# Nanobody mutations at the surface of ribosomal protein uL30

The surface that this nanobody covers on uL30, a protein of the bacterial large ribosomal subunit, is made of beta strands, a neighbouring helix and the loops around them. It offers a mixture of nonpolar side chains, charged groups and exposed backbone.

Target sequence: MSNIKKNKLIKITQLKSTIGCNKNQRLNLLGLGLRGIQSHKVLQDNASVRGMIYEVRHLVCVTEINS

Starting nanobody (VHH): EVQLVESGGGVVQPGGSLRLSCAASGFTISSRDMYWYRQAAGIERELIASILVDGSTYYVKSVKGRFTISRDNSENTMYLQMNSLRAEDTGLYYCATPTVSRETGFPYLHWGQGTLVTVSS

This is the structural model for those sequences.
Amino acid sequence: MSNIKKNKLIKITQLKSTIGCNKNQRLNLLGLGLRGIQSHKVLQDNASVRGMIYEVRHLVCVTEINS
Amino acid sequence: EVQLVESGGGVVQPGGSLRLSCAASGFTISSRDMYWYRQAAGIERELIASILVDGSTYYVKSVKGRFTISRDNSENTMYLQMNSLRAEDTGLYYCATPTVSRETGFPYLHWGQGTLVTVSS
């Protein structure tokens, strides 16, 4: 959406299952498109994506993709 | 500072066994979730096993029943016992642990340098 001097793509990978997660955490994983351990999604680095990552930061990891 | 050093890789025949070690420094190994990944030629690194702080473990289907993840808190070392090895298990094996970038706030994995496992007849 916005072009703030960087066209940065990030890869988000789910590391842990949703067992024991509250509903907010499950919804944020869904918003990221993550559907289980080892699933991944490439998304633009924007405020909405950052917010979702923060809510599930214990369940995922992020890798920057050069572009 | 966090460091992870893998060892124990080598050449083994199909059906054989190896035990990989991941020596940790800069943190107590029981205080963080720990992961084993592997990377075959031409493929991205894939998660194969995890051991969480609470002691629970996870294995991908291709290794479940053959591989066992464990840790020894007195040695500050995680292990991967690999039995019934197959040719498709050949690859570079990495241990990893989650951390958070102070600069971006993103969660990411800190990696070791890897240890090579070759399964060949």

Residues are numbered sequentially along each chain, without an antibody numbering scheme. All structures here are computed rather than measured, as is every judgment that a mutation strengthens, weakens or maintains binding.

In the starting complex, the binder's CDR3 loop lays F106 and P107 between the target's helix and strands, with L109 alongside. From CDR1 and CDR2, binder D33, Y35 and L52 meet the target loop bearing L15 and K16, while binder Y58 rests on target I37. In the framework, E44 forms a salt bridge with target K11, and L47 touches target Q38.

Each mutant is made from the current lead, the best design so far, and compared with it. The starting nanobody is the first lead.

## CDR3 and its flanking contacts

What P107->Y is predicted to do, basically, is reduce binding sharply. The binder's proline nestles against I53 and R57 of the target helix and V60, C61 and V62 of the adjacent strand, and its backbone forms a hydrogen bond with that of V62. With tyrosine, the binder cannot be placed reliably. A large aromatic ring probably does not fit the space that the compact proline occupies.

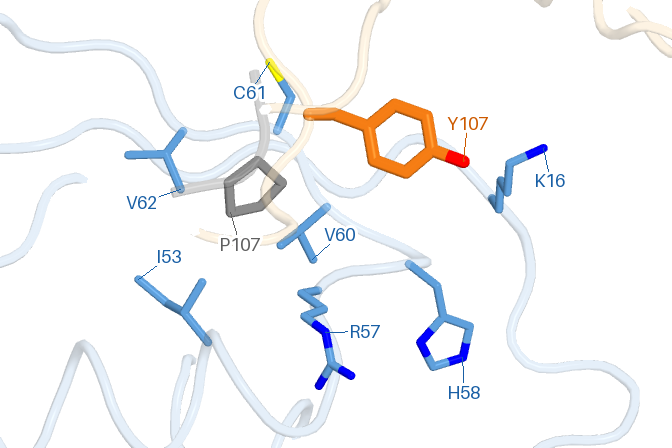
P107->Y near target I53, R57, V60, C61 and V62, with the old side chain in gray, the new one in orange and target residues in blue. These views use one predicted model apiece and draw its polar contacts as dashes; the text counts only contacts that most of the models share.

The Y58->F/L109->I mutant is expected to show far weaker binding than the current lead. In the lead, binder Y58 touches target I37 and binder L109 touches target C61, but the mutant has no dependable binding position. Both mutations look mild, since one removes a hydroxyl and the other moves a side-chain branch. Because they come together, this mutant cannot tell us which does the damage.

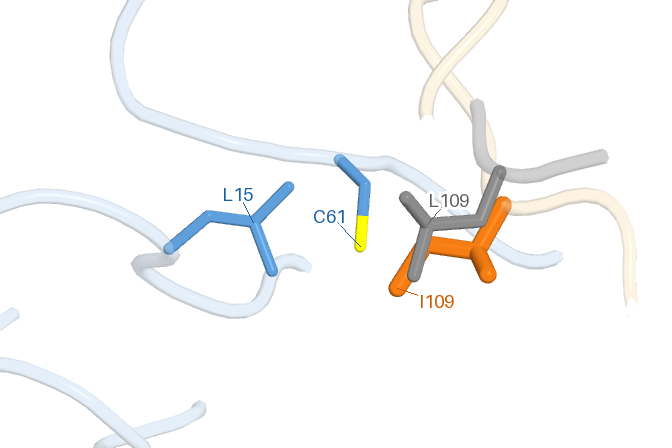
L109->I beside target L15 and C61.

The computed verdict on D33->N in the binder: binding is much worse. This CDR1 aspartate lies against target K16 and forms a salt bridge with it. Asparagine has nearly the same shape but no charge, and the modelled complex becomes uncertain. The negative charge facing the lysine therefore seems to be the useful feature.

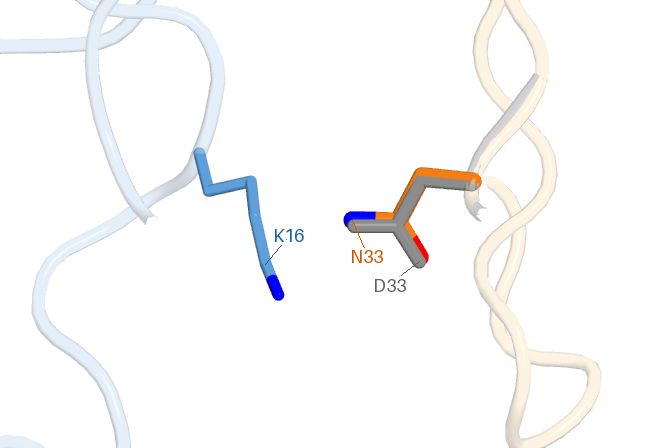
D33->N beside target K16.

With V53->T/F106->Y, binding to the target rises, per the model. Binder position 53, in CDR2, makes no lasting contact as either valine or threonine. At 106, tyrosine keeps the phenylalanine's packing against target I10, D45, R50, I53 and V62, and adds hydrogen bonds to D45 and R50.

A pocket with both nonpolar and charged residues suits a ring tipped with a hydroxyl. That is the likelier source of the gain, although neither mutation is tested alone. Both are carried forward in the new lead.

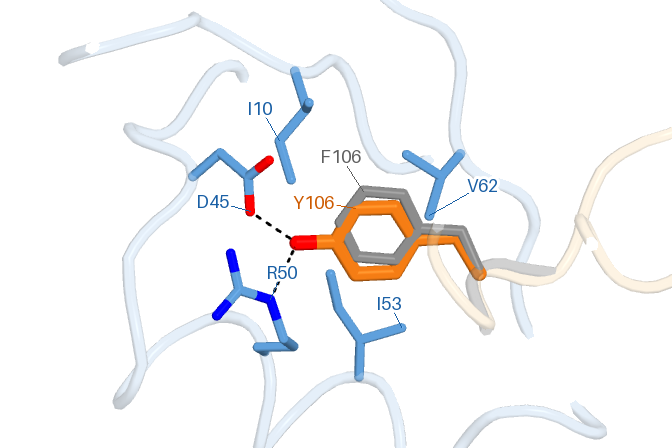
F106->Y among target I10, D45, R50, I53 and V62.

## CDR1 and CDR2 against the target's loops

In the model, what Y58->L does is reduce binding. The binder's tyrosine ring lies against target I37, whereas leucine only grazes it. Leucine is hydrophobic enough to partner an isoleucine, so what it lacks is probably the reach or flat face of the ring. The lead keeps Y58.

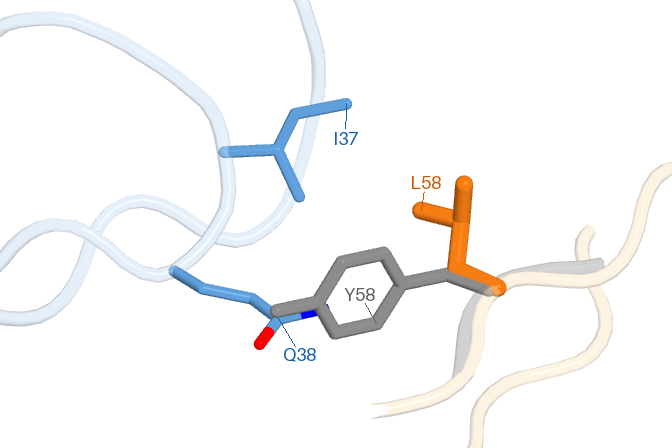
Y58->L next to target I37 and Q38.

The D33->Y/Y35->L mutant is predicted to bind more weakly than the current lead. Binder Y33 contacts target L15 and K16 and forms a hydrogen bond to the backbone of target H58, but the salt bridge is gone. Binder L35 still touches target L15.

The whole nanobody also shifts: its Y58 and V60 meet target Q38, and its L109 leaves target L15 and gains T63. The new contacts apparently fail to repay what is lost, though the effects of the two mutations cannot be separated.

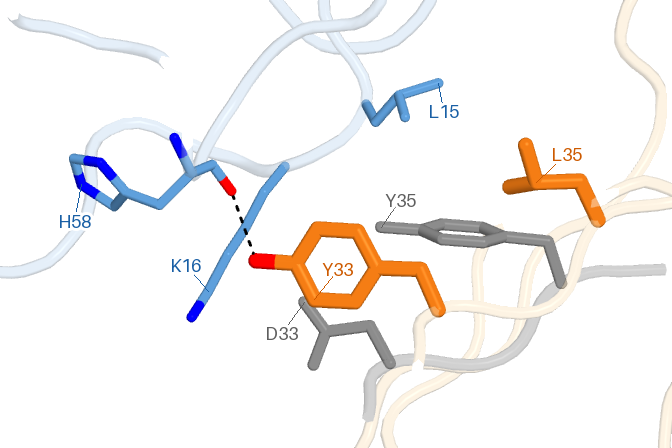
D33->Y/Y35->L with target L15, K16 and H58.

For Y58->A, the predicted verdict is a large loss of binding. Alanine removes the entire ring that covers target I37, and no trustworthy complex emerges. Read alongside leucine, this suggests a trend in which the design fares worse as the side chain at binder position 58 shrinks.

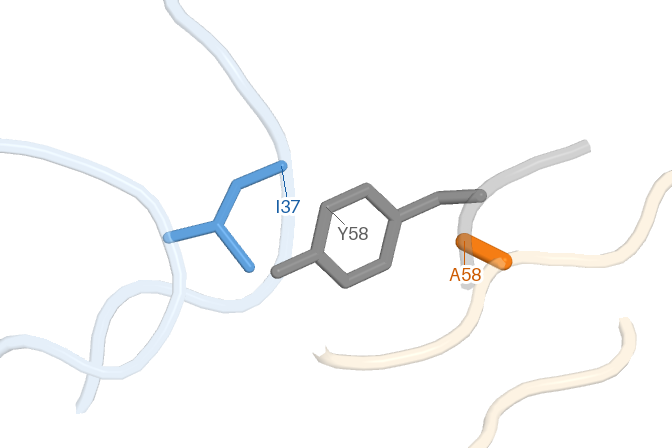
Y58->A opposite target I37.

## The target's strand and the L15 loop

When P107->Y is tried on the lead that now carries T53 and Y106, modelled binding again drops steeply. No clear arrangement replaces the proline's fit between helix and strand or its backbone hydrogen bond to target V62. The new neighbour at 106 evidently does not make tyrosine acceptable here.

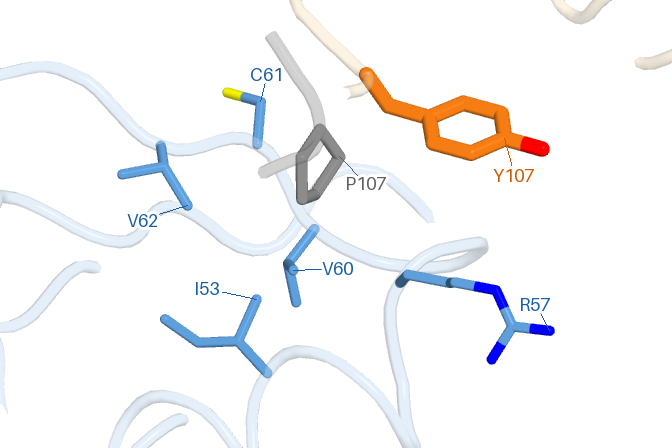
P107->Y with target I53, R57, V60, C61 and V62.

What Y35->W/Y58->H does, by prediction, is cut binding severely. The binder's tyrosines contact target L15 and I37 respectively, and without them its placement is unresolved. Tryptophan may crowd the L15 loop, and the smaller, more polar histidine may cover I37 poorly. Either or both could be responsible.

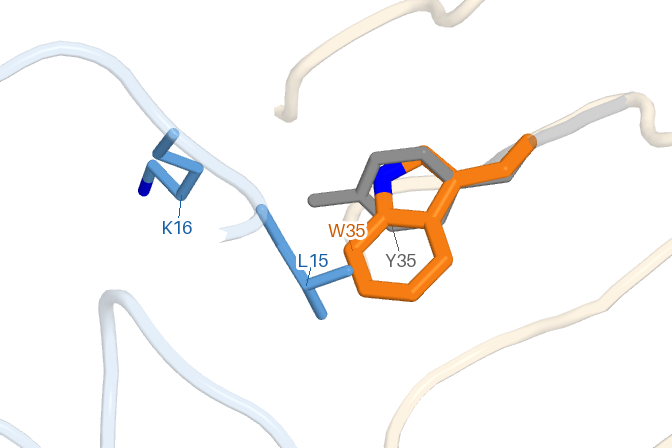
Y35->W near target L15 and K16.

The P107->I mutant is expected to bind about on par with the current lead, but in a shifted position. Isoleucine contacts target L15, K16, H58, L59 and V60, and its backbone pairs with target R57 instead of V62. Binder Y35 gains a hydrogen bond to the backbone of target L15, binder T104 gains a backbone hydrogen bond to target R57, and binder Y58 reaches target Q38.

In exchange, binder L52 leaves target K16, and binder Y106 loses its packing on target I10 and its hydrogen bond to D45. Gains and losses seem to cancel, so an unchanged outcome can hide a rearranged interface. The lead retains proline.

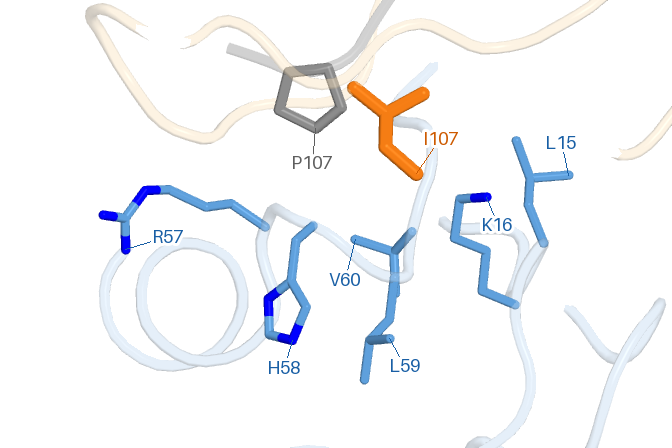
P107->I with target L15, K16, R57, H58, L59 and V60.

The modelled verdict on Y35->N: binding is far worse. The CDR1 tyrosine leans on target L15, and the asparagine mutant yields no convincing complex. A short polar amide is a poor partner for leucine, which suggests that this position needs a substantial nonpolar surface.

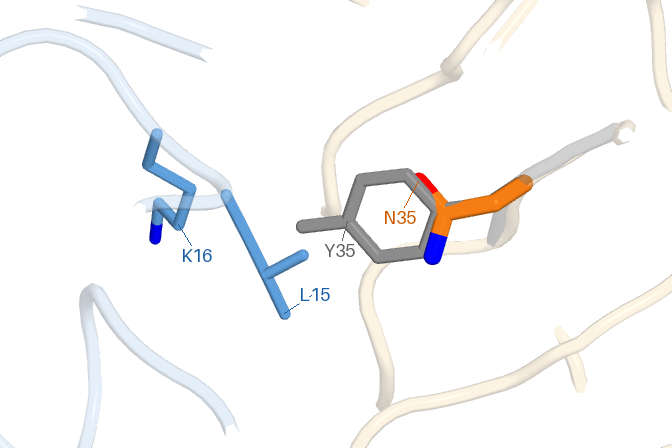
Y35->N near target L15 and K16.

With L109->I alone, binding falls a long way, per the model. In the current lead, this CDR3 leucine spans target L15 and C61, while the mutant cannot be positioned with any certainty. Isoleucine branches closer to the backbone, which may spoil the fit or alter the loop's shape. This mutation could account for the earlier Y58->F/L109->I result, so the effect of Y58->F itself remains unknown.

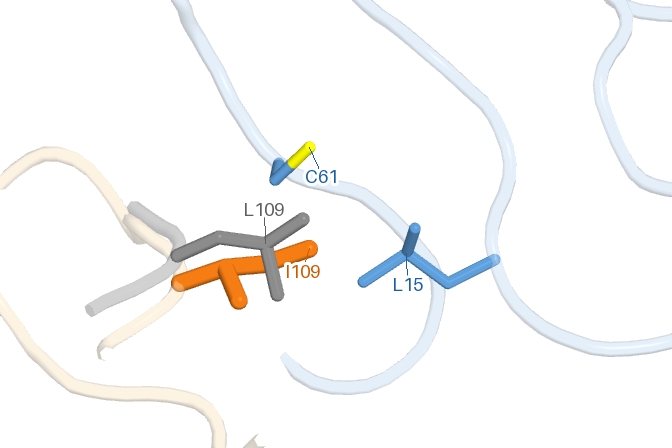
L109->I with target L15 and C61.

What L52->Y is predicted to do is boost binding. The CDR2 leucine lies against target K16, and tyrosine preserves that contact while adding a hydrogen bond to the backbone of target L15. A ring can rest along the nonpolar stem of a lysine and hold its hydroxyl out to the main chain, which plausibly explains the gain. Y52 joins T53 and Y106 in the current lead.

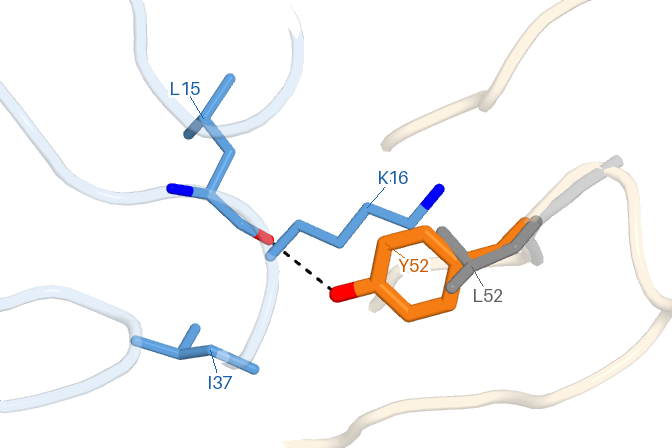
L52->Y near target L15, K16 and I37.

## Along CDR3

The Y108->I mutant is expected to show stronger binding than the current lead. Tyrosine and isoleucine both merely brush target C61 and V62, so the contacts do not explain the improvement. An effect on the shape of CDR3 is possible but unproven. I108 is carried forward.

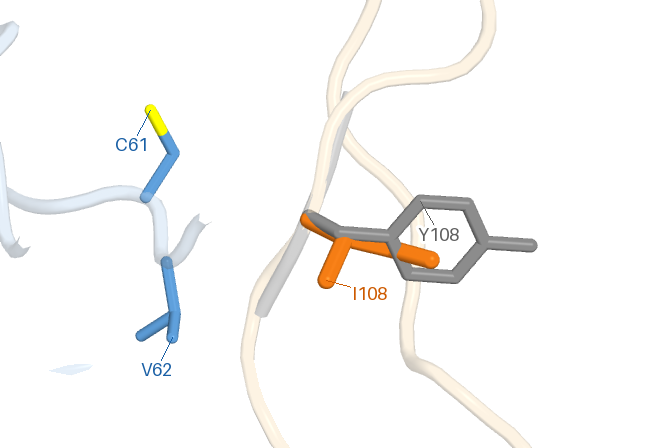
Y108->I near target C61 and V62.

For Y106->H, the computed verdict is roughly steady binding. In this lead, the binder's tyrosine forms a hydrogen bond to target D45. Histidine keeps that bond and still packs against target D45, R50 and V62, but the smaller ring gives up I10 and I53.

Elsewhere, binder T104 gains a backbone hydrogen bond to target R50, and binder P107 loses contact with target C61. The polar contacts may make up for the reduced packing. With no clear gain, Y106 stays.

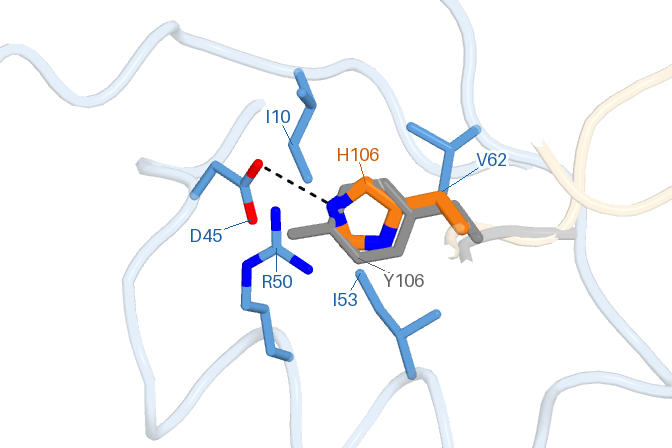
Y106->H among target I10, D45, R50, I53 and V62.

When P107->I is tried on the lead that now includes Y52 and I108, binding drops sharply, per the model. Isoleucine keeps the backbone hydrogen bond to target V62 but loses the proline's packing against helix and strand, and binder L109 comes away from target L15.

The same mutation is about neutral in the earlier lead, where the nanobody shifts and finds other contacts. Isoleucine thus seems a poor fit for the proline's site in both cases, and here nothing compensates. A mutation tolerated in one lead needs testing again in the next.

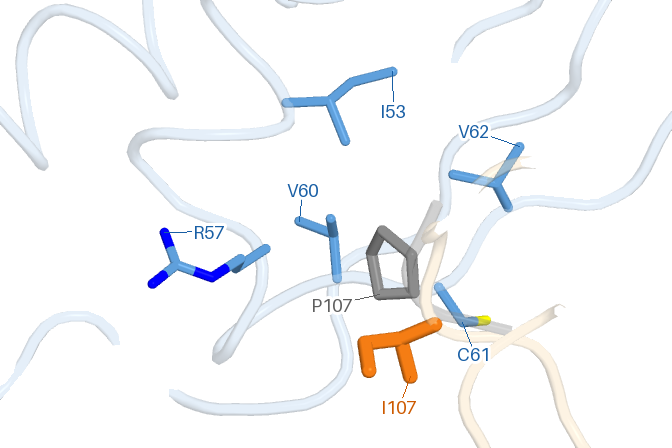
P107->I with target I53, R57, V60, C61 and V62.

What E103->Q/L109->V does, in the prediction, is weaken binding. Binder position 103 has no persistent target contact before or after. At 109, the shorter valine still touches target C61 but no longer reaches L15. That lost contact is a plausible cause, although removing the charge at 103 may also matter. Neither mutation is kept.

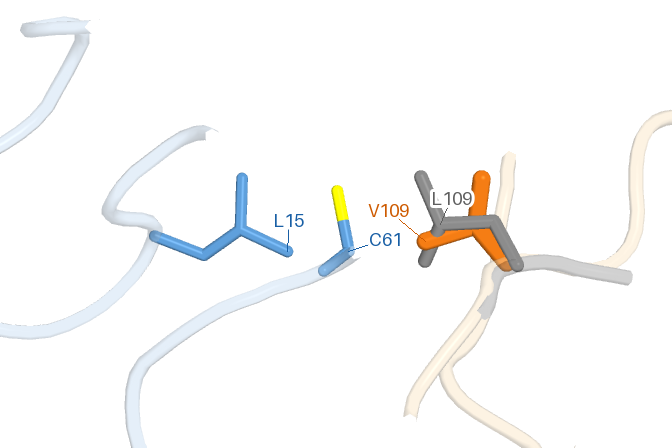
L109->V with target L15 and C61.

## The whole interface

The best design of the series carries L52->Y/V53->T/F106->Y/Y108->I. It is predicted to bind far better than the starting nanobody, and its interface is modelled with confidence.

Final sequence: EVQLVESGGGVVQPGGSLRLSCAASGFTISSRDMYWYRQAAGIERELIASIYTDGSTYYVKSVKGRFTISRDNSENTMYLQMNSLRAEDTGLYYCATPTVSRETGYPILHWGQGTLVTVSS

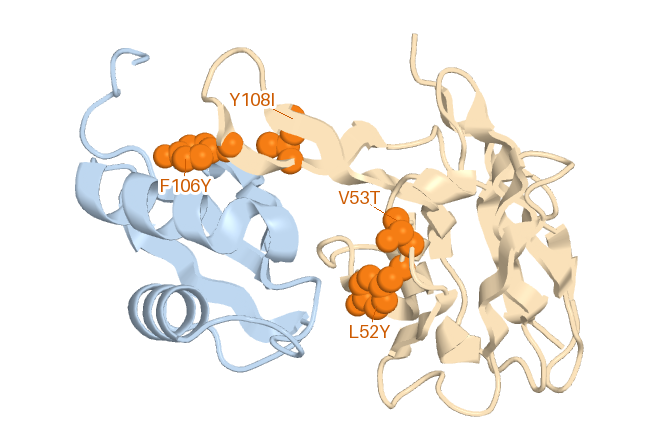
The final complex, with the target in pale blue, the binder in pale orange and the side chains that differ from the start as orange spheres.

Against this target, the predictions favor a CDR3 that fits closely between helix and strands. Binder position 106 suits a ring that can form a hydrogen bond to target D45, with tyrosine and histidine about equal. Proline is the dependable choice at 107, where it combines compact packing with a backbone bond to target V62. Leucine at 109 spans target L15 and C61, and isoleucine is preferred to tyrosine at 108 for reasons the contacts do not reveal.

Around the target's loops, they favor a negative charge at binder position 33 for target K16, and tyrosines at binder positions 35, 52 and 58. These respectively cover target L15, engage K16 and the L15 backbone, and rest on I37. Framework E44 and V60 meet target K11 and Q38, though their importance is untested.

The predictions argue against neutralizing binder D33, shrinking the rings at 35 or 58, placing a bulky aromatic at 107, or using a beta-branched residue at 109. They tend to reward mutations that preserve existing packing while adding a hydrogen bond to a nearby polar group on the target.